# Designing a minibinder for ribosomal protein bS20

The target is the bacterial small ribosomal subunit protein bS20.

Target sequence: MANYKSAKKRIKVADRNRVQNSLVKSRARTAMKKVVRALGDNSTDLESLTKLAVSELDKAQAKGVLHKNAVARHKSRLMKKVNATAQA

Starting binder sequence: DDDDDEDDLEELVELLIKLAKLLKKRKKIPVPIIQLLLKMIRALIRIIDAKKDDDDYEDRRERLKRILERLEVELNRILKKIKEEKEKKKD

Modelled complex:
């Protein structure tokens, strides 16, 4: 029973991370669309909306770079483990 | 299936192009907005440079990078023009 609950928890964490990354990208997109609207309407909120868009884009950049580098490192680390096991 | 980073990058670049076009139409261009757009452009260029791979998307990423570099040059030119116009008014 403890192992079953632990396995469910691990699967749930992986799905949460995928959904969270998608939400960060969506927030950046939404924030930039708001800047486009504010620029077209000559809104006085333009500067604050643009600062928000920069913040969300910085978050998306960090998530995107981290995700890509983590996958590449996991692949390389996995291949080294496989090679070491085969030689043993 | 909506986790394709390349489609997200292309949409963000398209939004930056639209923002730059709208900014050029304005009689009064806010310098802080131009500076923030330049930060967005540089962030996207860093994302593209970090993703350099031998995959099917490399040509697409290079095209997006060239667009971003062109926008960066245009926005810097606008900033320089605004600075020169402000210095003329002081005279």
């Amino acid at each position: 029973m403890a192992n079953y609950k632990s396995a469910k928890k691990r699967i749930k964490v992986a799905d949460r991370n995928r959904v969270q990354n998608s939400l960060v990208k969506s927030r950046a997109r939404t924030a930039m669309k708001k800047v486009v609207r504010a620029l077209g309407d000559n809104s006085t909120d333009l500067e604050s909306l643009t600062k928000l868009a920069v913040s969300e884009l910085d978050k998306a950049q960090a998530k995107g770079v981290l995700h890509k580098n983590a996958v590449a490192r996991h692949k390389s680390r996995l291949m080294k483990k496989v090679n070491a096991t085969a030689q043993a | 299936d909506d986790d394709d980073d390349e489609d997200d990058l292309e949409e963000l670049v398209e939004l930056l192009i639209k923002l730059a076009k709208l900014l050029k139409k304005r009689k009064k261009i806010p310098v802080p907005i131009i500076q923030l757009l330049l930060k967005m452009i540089r962030a996207l260029i860093r994302i593209i440079d970090a993703k350099k791979d031998d995959d099917d998307y490399e040509d697409r990423r290079e095209r997006l990078k060239r667009i971003l570099e062109r926008l960066e040059v245009e926005l810097n030119r606008i900033l320089k023009k605004i600075k020169e116009e402000k210095e003329k008014k002081k005279d």

Every structure and binding outcome described here comes from computation rather than experiment.

## Binder helix 2 and its flanking loops

Trial 1 edits the binder with threonine in place of Asp8, alanine in place of Leu23 and Lys51, and phenylalanine in place of Ile47. Grafting these onto the parent, meaning the best design so far, leaves its predicted grip about unchanged. Neither design docks convincingly, so contacts cannot be compared. Edits carry forward only when they improve on the parent.

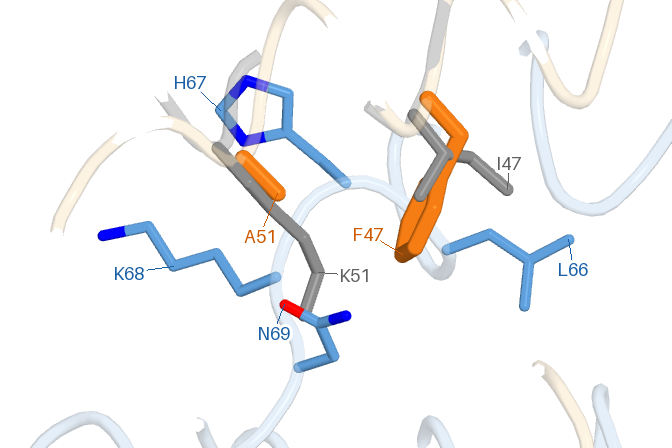
Phe47 and Ala51 near target Leu66 to Asn69, with the parent overlaid on the new pose (old side chains gray, new orange, target blue). Here and below, any dashes link polar atoms that lie close in one sampled model; the description keeps to bonds found in a majority of the models.

Trial 2 puts glutamine in place of Lys51. For this variant, predicted binding stays much the same. Removing the loop's charge at this position yields no reliable pose.

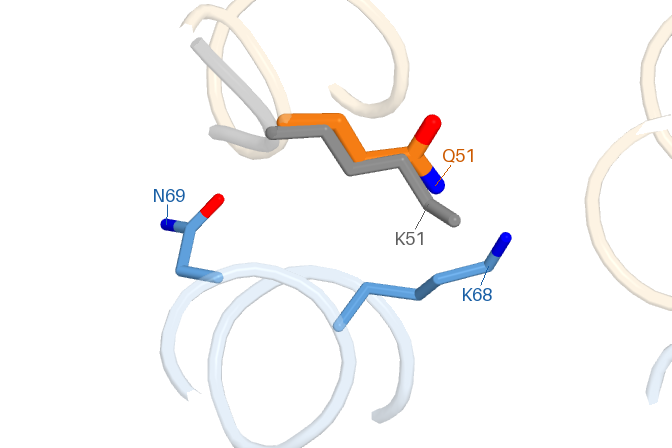
Gln51 near target Lys68 and Asn69, with the parent overlaid.

Trial 3 pairs that glutamine with tryptophan in place of Arg46. Once both edits are made, the binder is expected to grip about as tightly as the parent. Its placement remains uncertain.

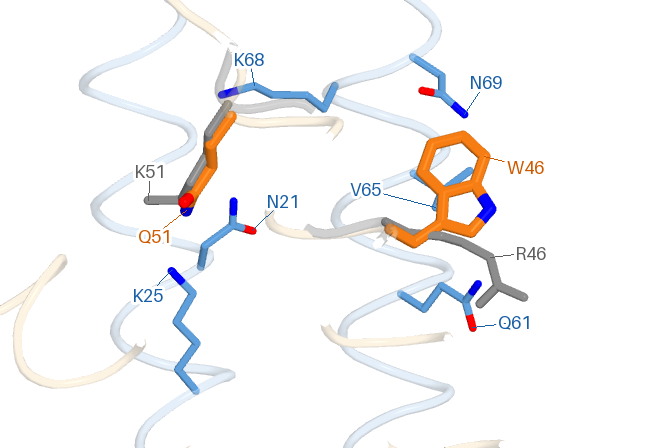
Trp46 and Gln51 with target Gln61, Val65, Lys68 and Asn69, the parent overlaid.

Trial 4 has asparagine in place of Arg26 and glutamate in place of Asp55. The variant is modelled to associate about as readily as the parent. These loop edits also leave the docking unresolved.

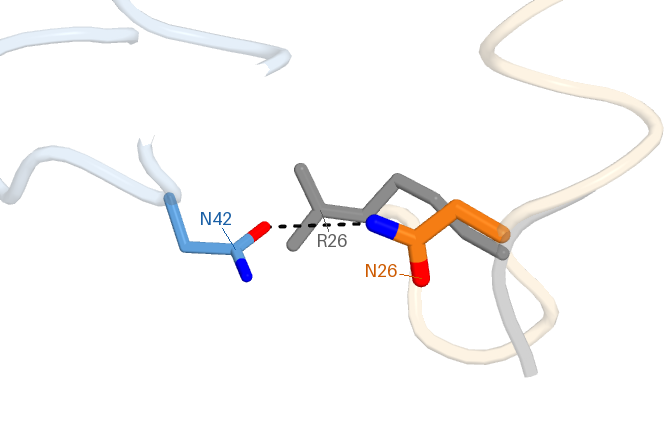
Asn26 near target Asn42, with the parent overlaid.

## Along binder helices 1 and 2

In trial 5, grafting on methionine in place of Leu23 and glutamate in place of Ile33 loosens the predicted grip. Putting a charge at a hydrophobic position may be costly, but there is no dependable pose to show this, and neither edit is isolated.

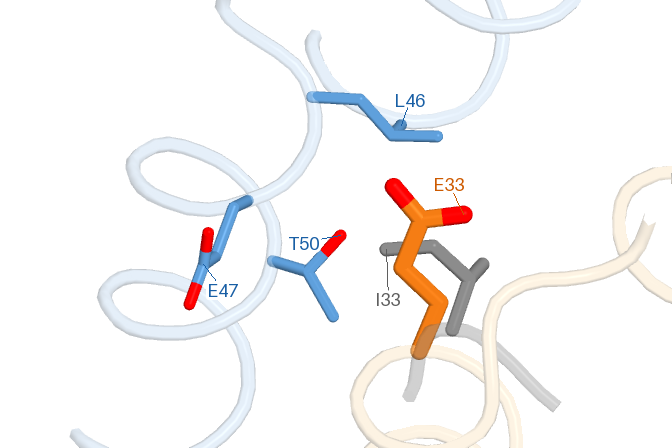
Glu33 with target Leu46, Glu47 and Thr50.

Trial 6 combines threonine in place of Asp8 with alanine in place of Arg26. Computed binding persists roughly unchanged, again without trustworthy contacts to interpret.

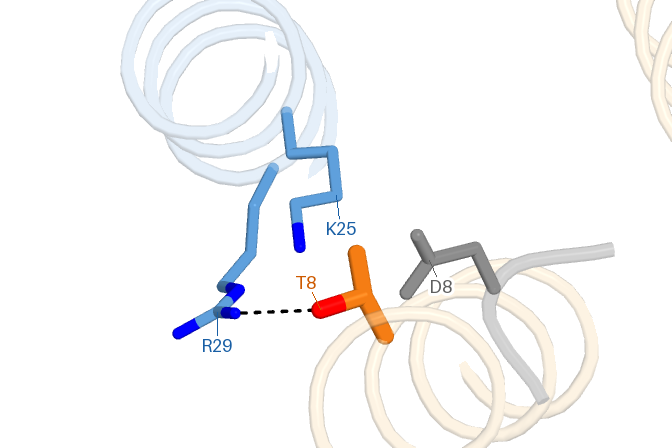
Thr8 with target Lys25 and Arg29.

Trial 7 puts alanine in place of Leu12, asparagine in place of Lys18, tyrosine in place of Leu22 and phenylalanine in place of Ile47. With these made, the binder is expected to hold more loosely than the parent. Neither has a settled pose, so contacts cannot explain the loss.

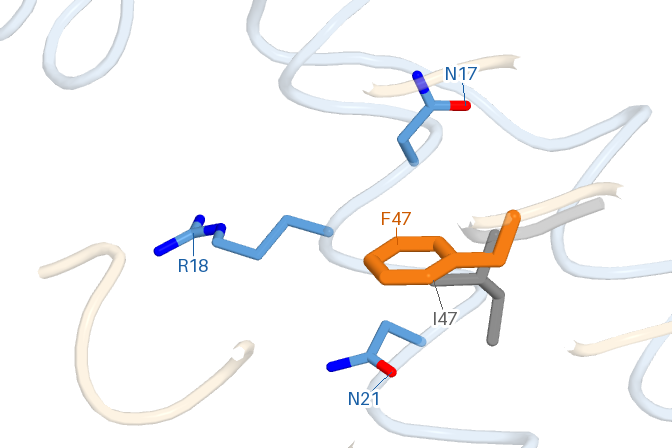
Phe47 near target Asn17, Arg18 and Asn21, with the parent overlaid.

Trial 8, with isoleucine in place of Ala43, gives a variant predicted to associate more readily than the parent. A credible pose appears, with Ile43 resting against target Leu57, Asp58 and Gln61. The larger, branched side chain probably fills space that alanine's methyl group cannot reach, anchoring helix 2. This variant becomes the parent.

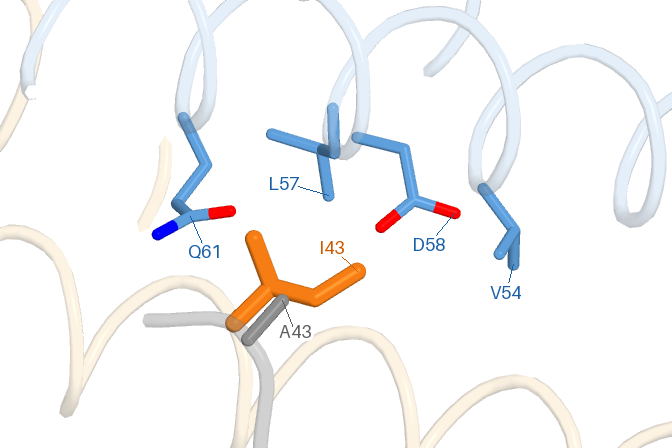
Ile43 with target Val54, Leu57, Asp58 and Gln61.

Trial 9 introduces threonine in place of Asp8, arginine in place of Pro32, serine in place of Asp54 and tyrosine in place of Asp55. Grafting them on greatly improves the predicted grip, and all are kept. Position 8 trades a salt bridge with target Arg29 for packing against target Lys25, Arg29 and Leu66. Where Pro32 only grazes target Glu47, Arg32 lies against it and forms a salt bridge, though near the like charge of target Lys51. Binder positions 54 and 55 make no lasting contact before or after.

The binder also shifts: its Asp4 pairs with target Lys25, and its Asp5 and Leu9 meet target Leu66. No single edit can take the credit.

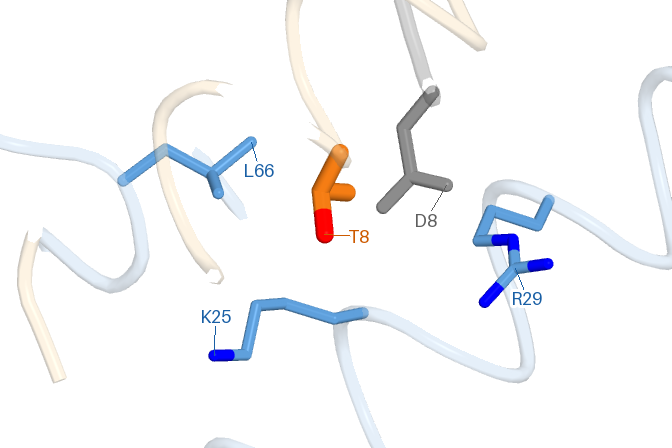
Thr8 with target Lys25, Arg29 and Leu66.

Trial 10 places tyrosine in place of Leu19. For this variant, predicted binding deteriorates. Leucine touches target Val35 and Val36; tyrosine keeps Val35, leaves Val36, reaches target Leu39 and hydrogen bonds to target Thr50. Binder Met40 moves from Thr50 to target Met32, and binder Leu12 gains target Leu57. The rigid ring may disturb neighbouring packing by more than its hydrogen bond repays.

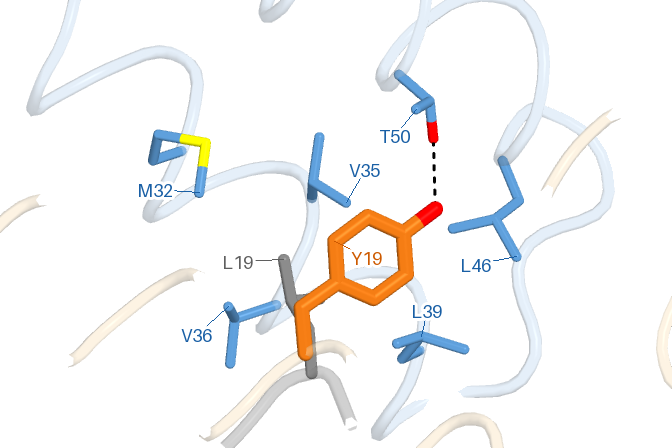
Tyr19 with target Val35, Val36, Leu39 and Thr50.

## Around target Lys25 and Leu66

Trial 11 puts alanine in place of Thr8 and arginine in place of Lys39. Once these are made, the modelled grip is looser than the parent's. Position 39 stays against target Val54, but Ala8 retains only target Lys25, losing Arg29 and Leu66. Binder Asp5 and Leu9 also leave Leu66, and the salt bridge from binder Asp4 breaks, although binder Ile47 and Ala50 gain target Val65. Threonine's extra bulk may help seat the start of helix 1.

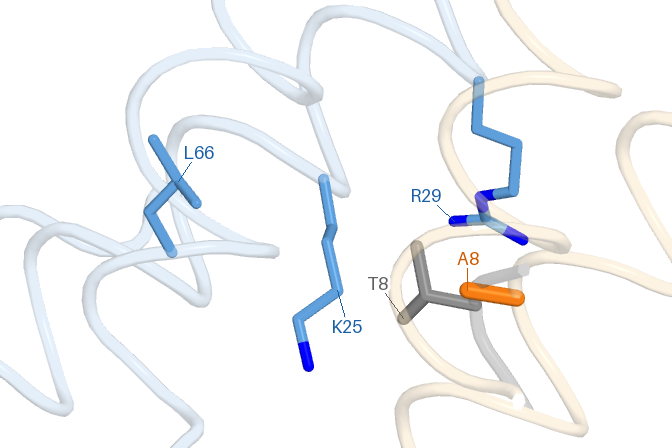
Ala8 with target Lys25, Arg29 and Leu66.

Trial 12 has phenylalanine in place of Ile47, glycine in place of Ala50, serine in place of Glu58 and tyrosine in place of Arg61. The variant is predicted to associate far less readily than the parent. Phe47 keeps target Gln61 but loses Leu66, Gly50 loses target His67, and Tyr61 lacks arginine's hydrogen bond to the target Leu66 backbone. Binder position 58 has no stable contact either way.

Binder Asp5, Thr8 and Leu9 come away from Leu66 too, while binder Leu12 gains target Leu57. Uncovering Leu66 plausibly explains the drop, whichever edit is responsible.

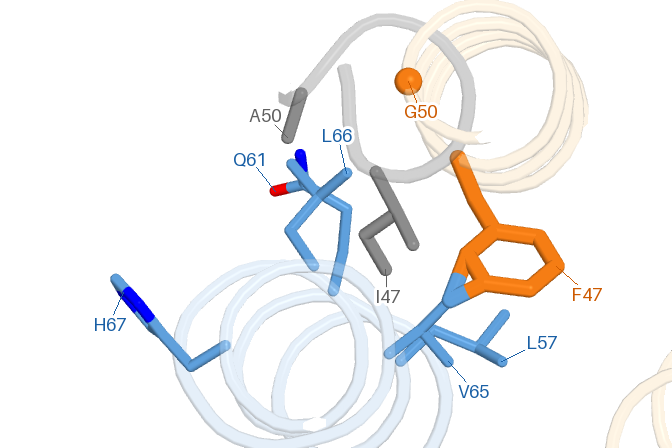
Phe47 and Gly50 with target Gln61, Leu66 and His67.

In trial 13, grafting on phenylalanine in place of Leu12 and tyrosine in place of Arg61 loosens the computed grip. Phe12 keeps leucine's contacts with target Ala28, Arg29 and Met32 and adds target Leu57 and Leu66. However, position 61 again loses its hydrogen bond, binder Thr8 leaves target Arg29, and binder Tyr57 leaves target Lys68. Removing Arg61 may outweigh any benefit from the ring at position 12.

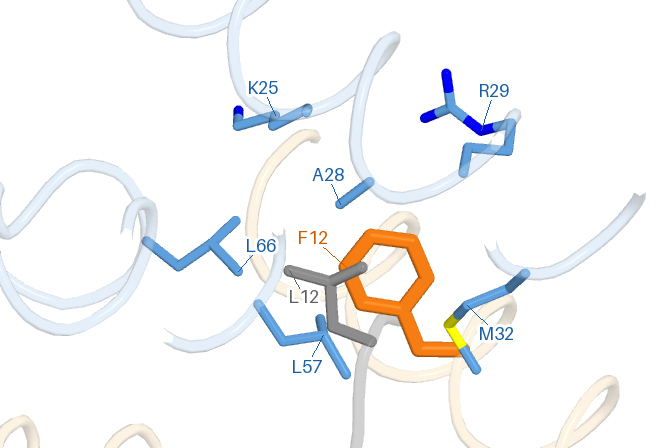
Phe12 with target Ala28, Arg29, Met32, Leu57 and Leu66.

Trial 14 uses tyrosine in place of Thr8, phenylalanine in place of Arg26, valine in place of Tyr55 and aspartate in place of Glu58. Binding is predicted to weaken. Tyr8 hydrogen bonds to the target Lys25 backbone but gives up target Arg29. Phe26 touches target Leu39 and Asn42, yet cannot replace arginine's hydrogen bond to Asn42. Binder positions 55 and 58 still have no steady partner.

Binder Leu12, Ala50 and Tyr57 lose target Ala28, His67 and Lys68 respectively. These scattered losses probably outweigh the gains, which include binder Leu15 reaching target Val36.

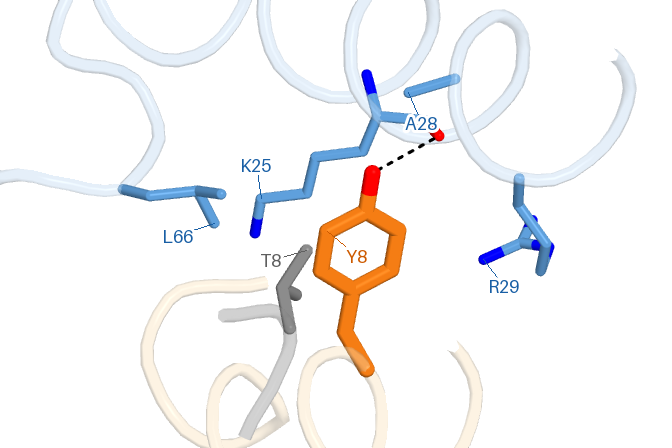
Tyr8 with target Lys25, Ala28, Arg29 and Leu66.

## The face of binder helix 1 and the interface edges

Trial 15 puts asparagine in place of Asp5 and methionine in place of Leu19. With both made, the binder is expected to grip more tightly, and it becomes the parent. Asn5 stays on target Leu66, exchanges a salt bridge with target Lys25 for a hydrogen bond, and also bonds to the target Val65 backbone. Met19 keeps target Val35 and Val36 while adding Met32 and Leu39. Nearby, binder Leu22 gains Val36, though binder Thr8, Leu12 and Arg26 shed some packing.

Flexible methionine may follow this hydrophobic surface better than leucine or tyrosine, but its effect is not separated from that of Asn5.

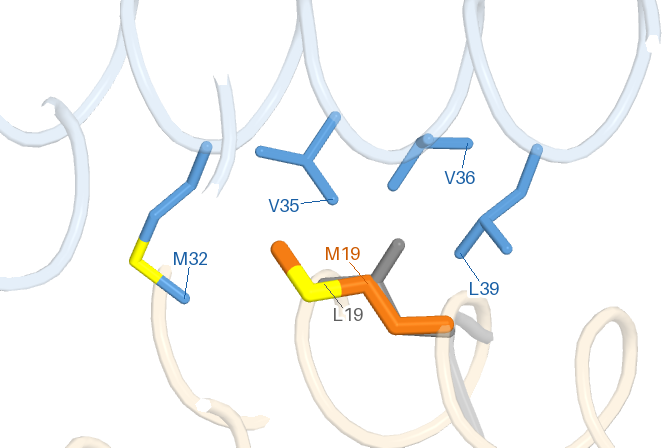
Met19 with target Met32, Val35, Val36 and Leu39.

Trial 16 has valine in place of Glu6 and lysine in place of Arg46. The variant is modelled to associate less readily than the parent. Position 6 has no lasting contact in either design, while Lys46 merely brushes target Gln61, against which arginine packs. The pose shifts: binder Thr8 gains target Lys25, but binder Asp4 loses its salt bridge and binder Asn5 leaves target Val65 and Leu66. Arginine's broad guanidinium group may help hold the orientation.

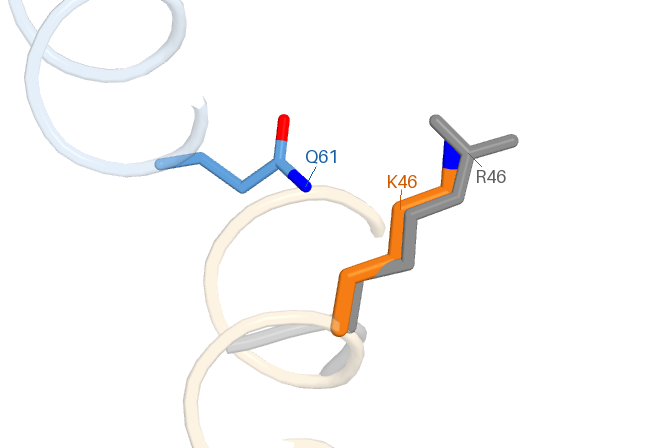
Lys46 near target Gln61, with the parent overlaid.

In trial 17, grafting on aspartate in place of Leu15 and serine in place of Leu22 leaves the predicted grip about the same. Asp15 still touches target Met32 and Val36, and turns packing against target Lys33 into a salt bridge. Ser22 keeps target Leu39 but loses Val36. The charge pair, with added packing by binder Thr8 and Met40, may offset the lost hydrophobic surface. The parent stays.

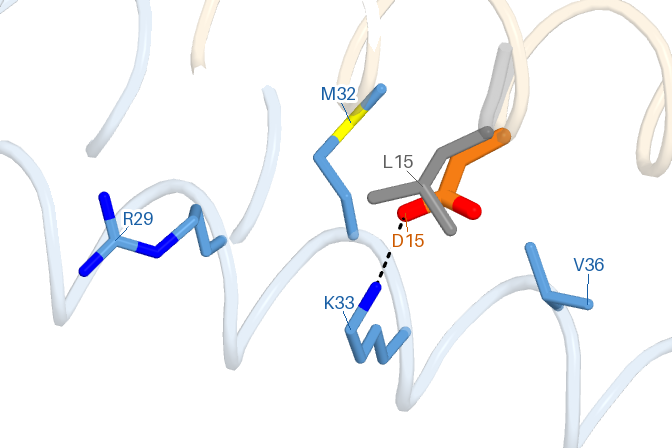
Asp15 with target Arg29, Met32, Lys33 and Val36.

Trial 18 puts lysine in place of Arg26 and glutamine in place of Asp56. For this variant, computed binding is essentially unchanged, so neither is kept. Lys26 preserves the hydrogen bond to target Asn42, and both touches target Leu39 and bonds to its backbone. Gln56 loses a glancing contact with target Arg73. Extra polar contacts from a loop may gain little because water competes for them.

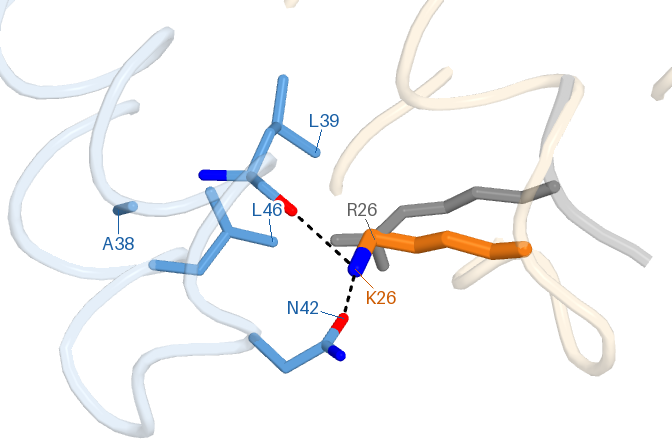
Lys26 with target Ala38, Leu39, Asn42 and Leu46.

Trial 19 puts tyrosine in place of Leu12 and arginine in place of Lys39. Once these are made, the binder is predicted to grip more tightly than the parent, and both are kept. Tyr12 retains target Arg29 and Met32, adds target Ala28, Leu57 and Leu66, and hydrogen bonds to the backbone of target Lys25, which binder Thr8 now also touches. Arg39 rests on target Val54 as lysine does. Tyrosine, with its broad ring and polar tip, is the likelier contributor, although it is not tested alone.

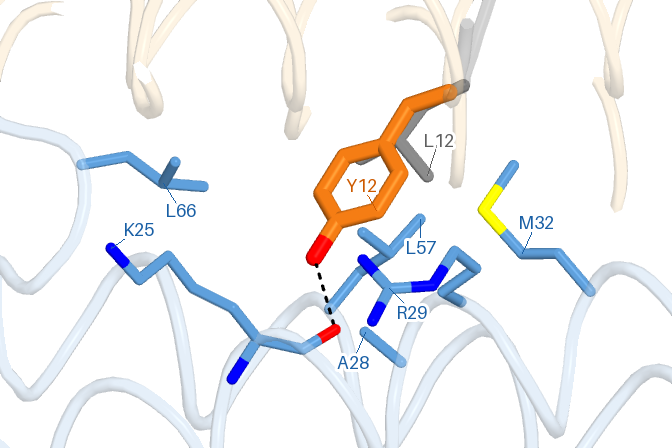
Tyr12 with target Lys25, Ala28, Arg29, Met32, Leu57 and Leu66.

## The whole interface

The trial 19 design is the best overall, with a confidently modelled interface and far better predicted binding than the start. It carries Asn5, Thr8, Tyr12, Met19, Arg32, Arg39, Ile43, Ser54 and Tyr55.

Final binder sequence: DDDDNEDTLEEYVELLIKMAKLLKKRKKIPVRIIQLLLRMIRILIRIIDAKKDSYDYEDRRERLKRILERLEVELNRILKKIKEEKEKKKD

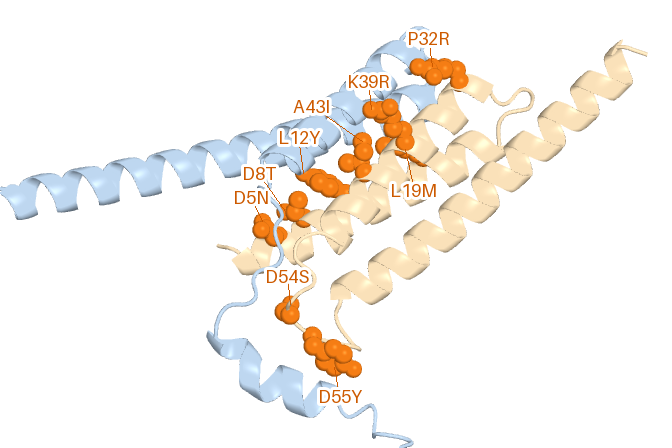
The final complex, with the target pale blue, the binder pale orange and side chains that differ from the start as orange spheres.

The predictions favor a binder whose first two helices cover the target's hydrophobic surface from Leu39, across Met32 and Leu57, to Leu66. The clearest case is isoleucine at binder position 43, against target Leu57. Combined edits also support tyrosine at 12, flexible methionine at 19 and threonine at 8, with binder Leu9 and Ile47 helping to enclose target Leu66.

Around this core, the models favor polar partners: asparagine at binder position 5 and arginine at 61 for the target backbone around Leu66, arginine at 32 for target Glu47, arginine at 46 for target Gln61, and a hydrogen bond donor at 26 for target Asn42.

They disfavor tyrosine at binder position 19 and, less certainly because other edits accompany them, alanine or tyrosine at 8, glutamate at 33, lysine at 46, phenylalanine at 47 and tyrosine at 61. Above all, they disfavor changes that pull the binder away from target Leu66, even when new contacts form elsewhere.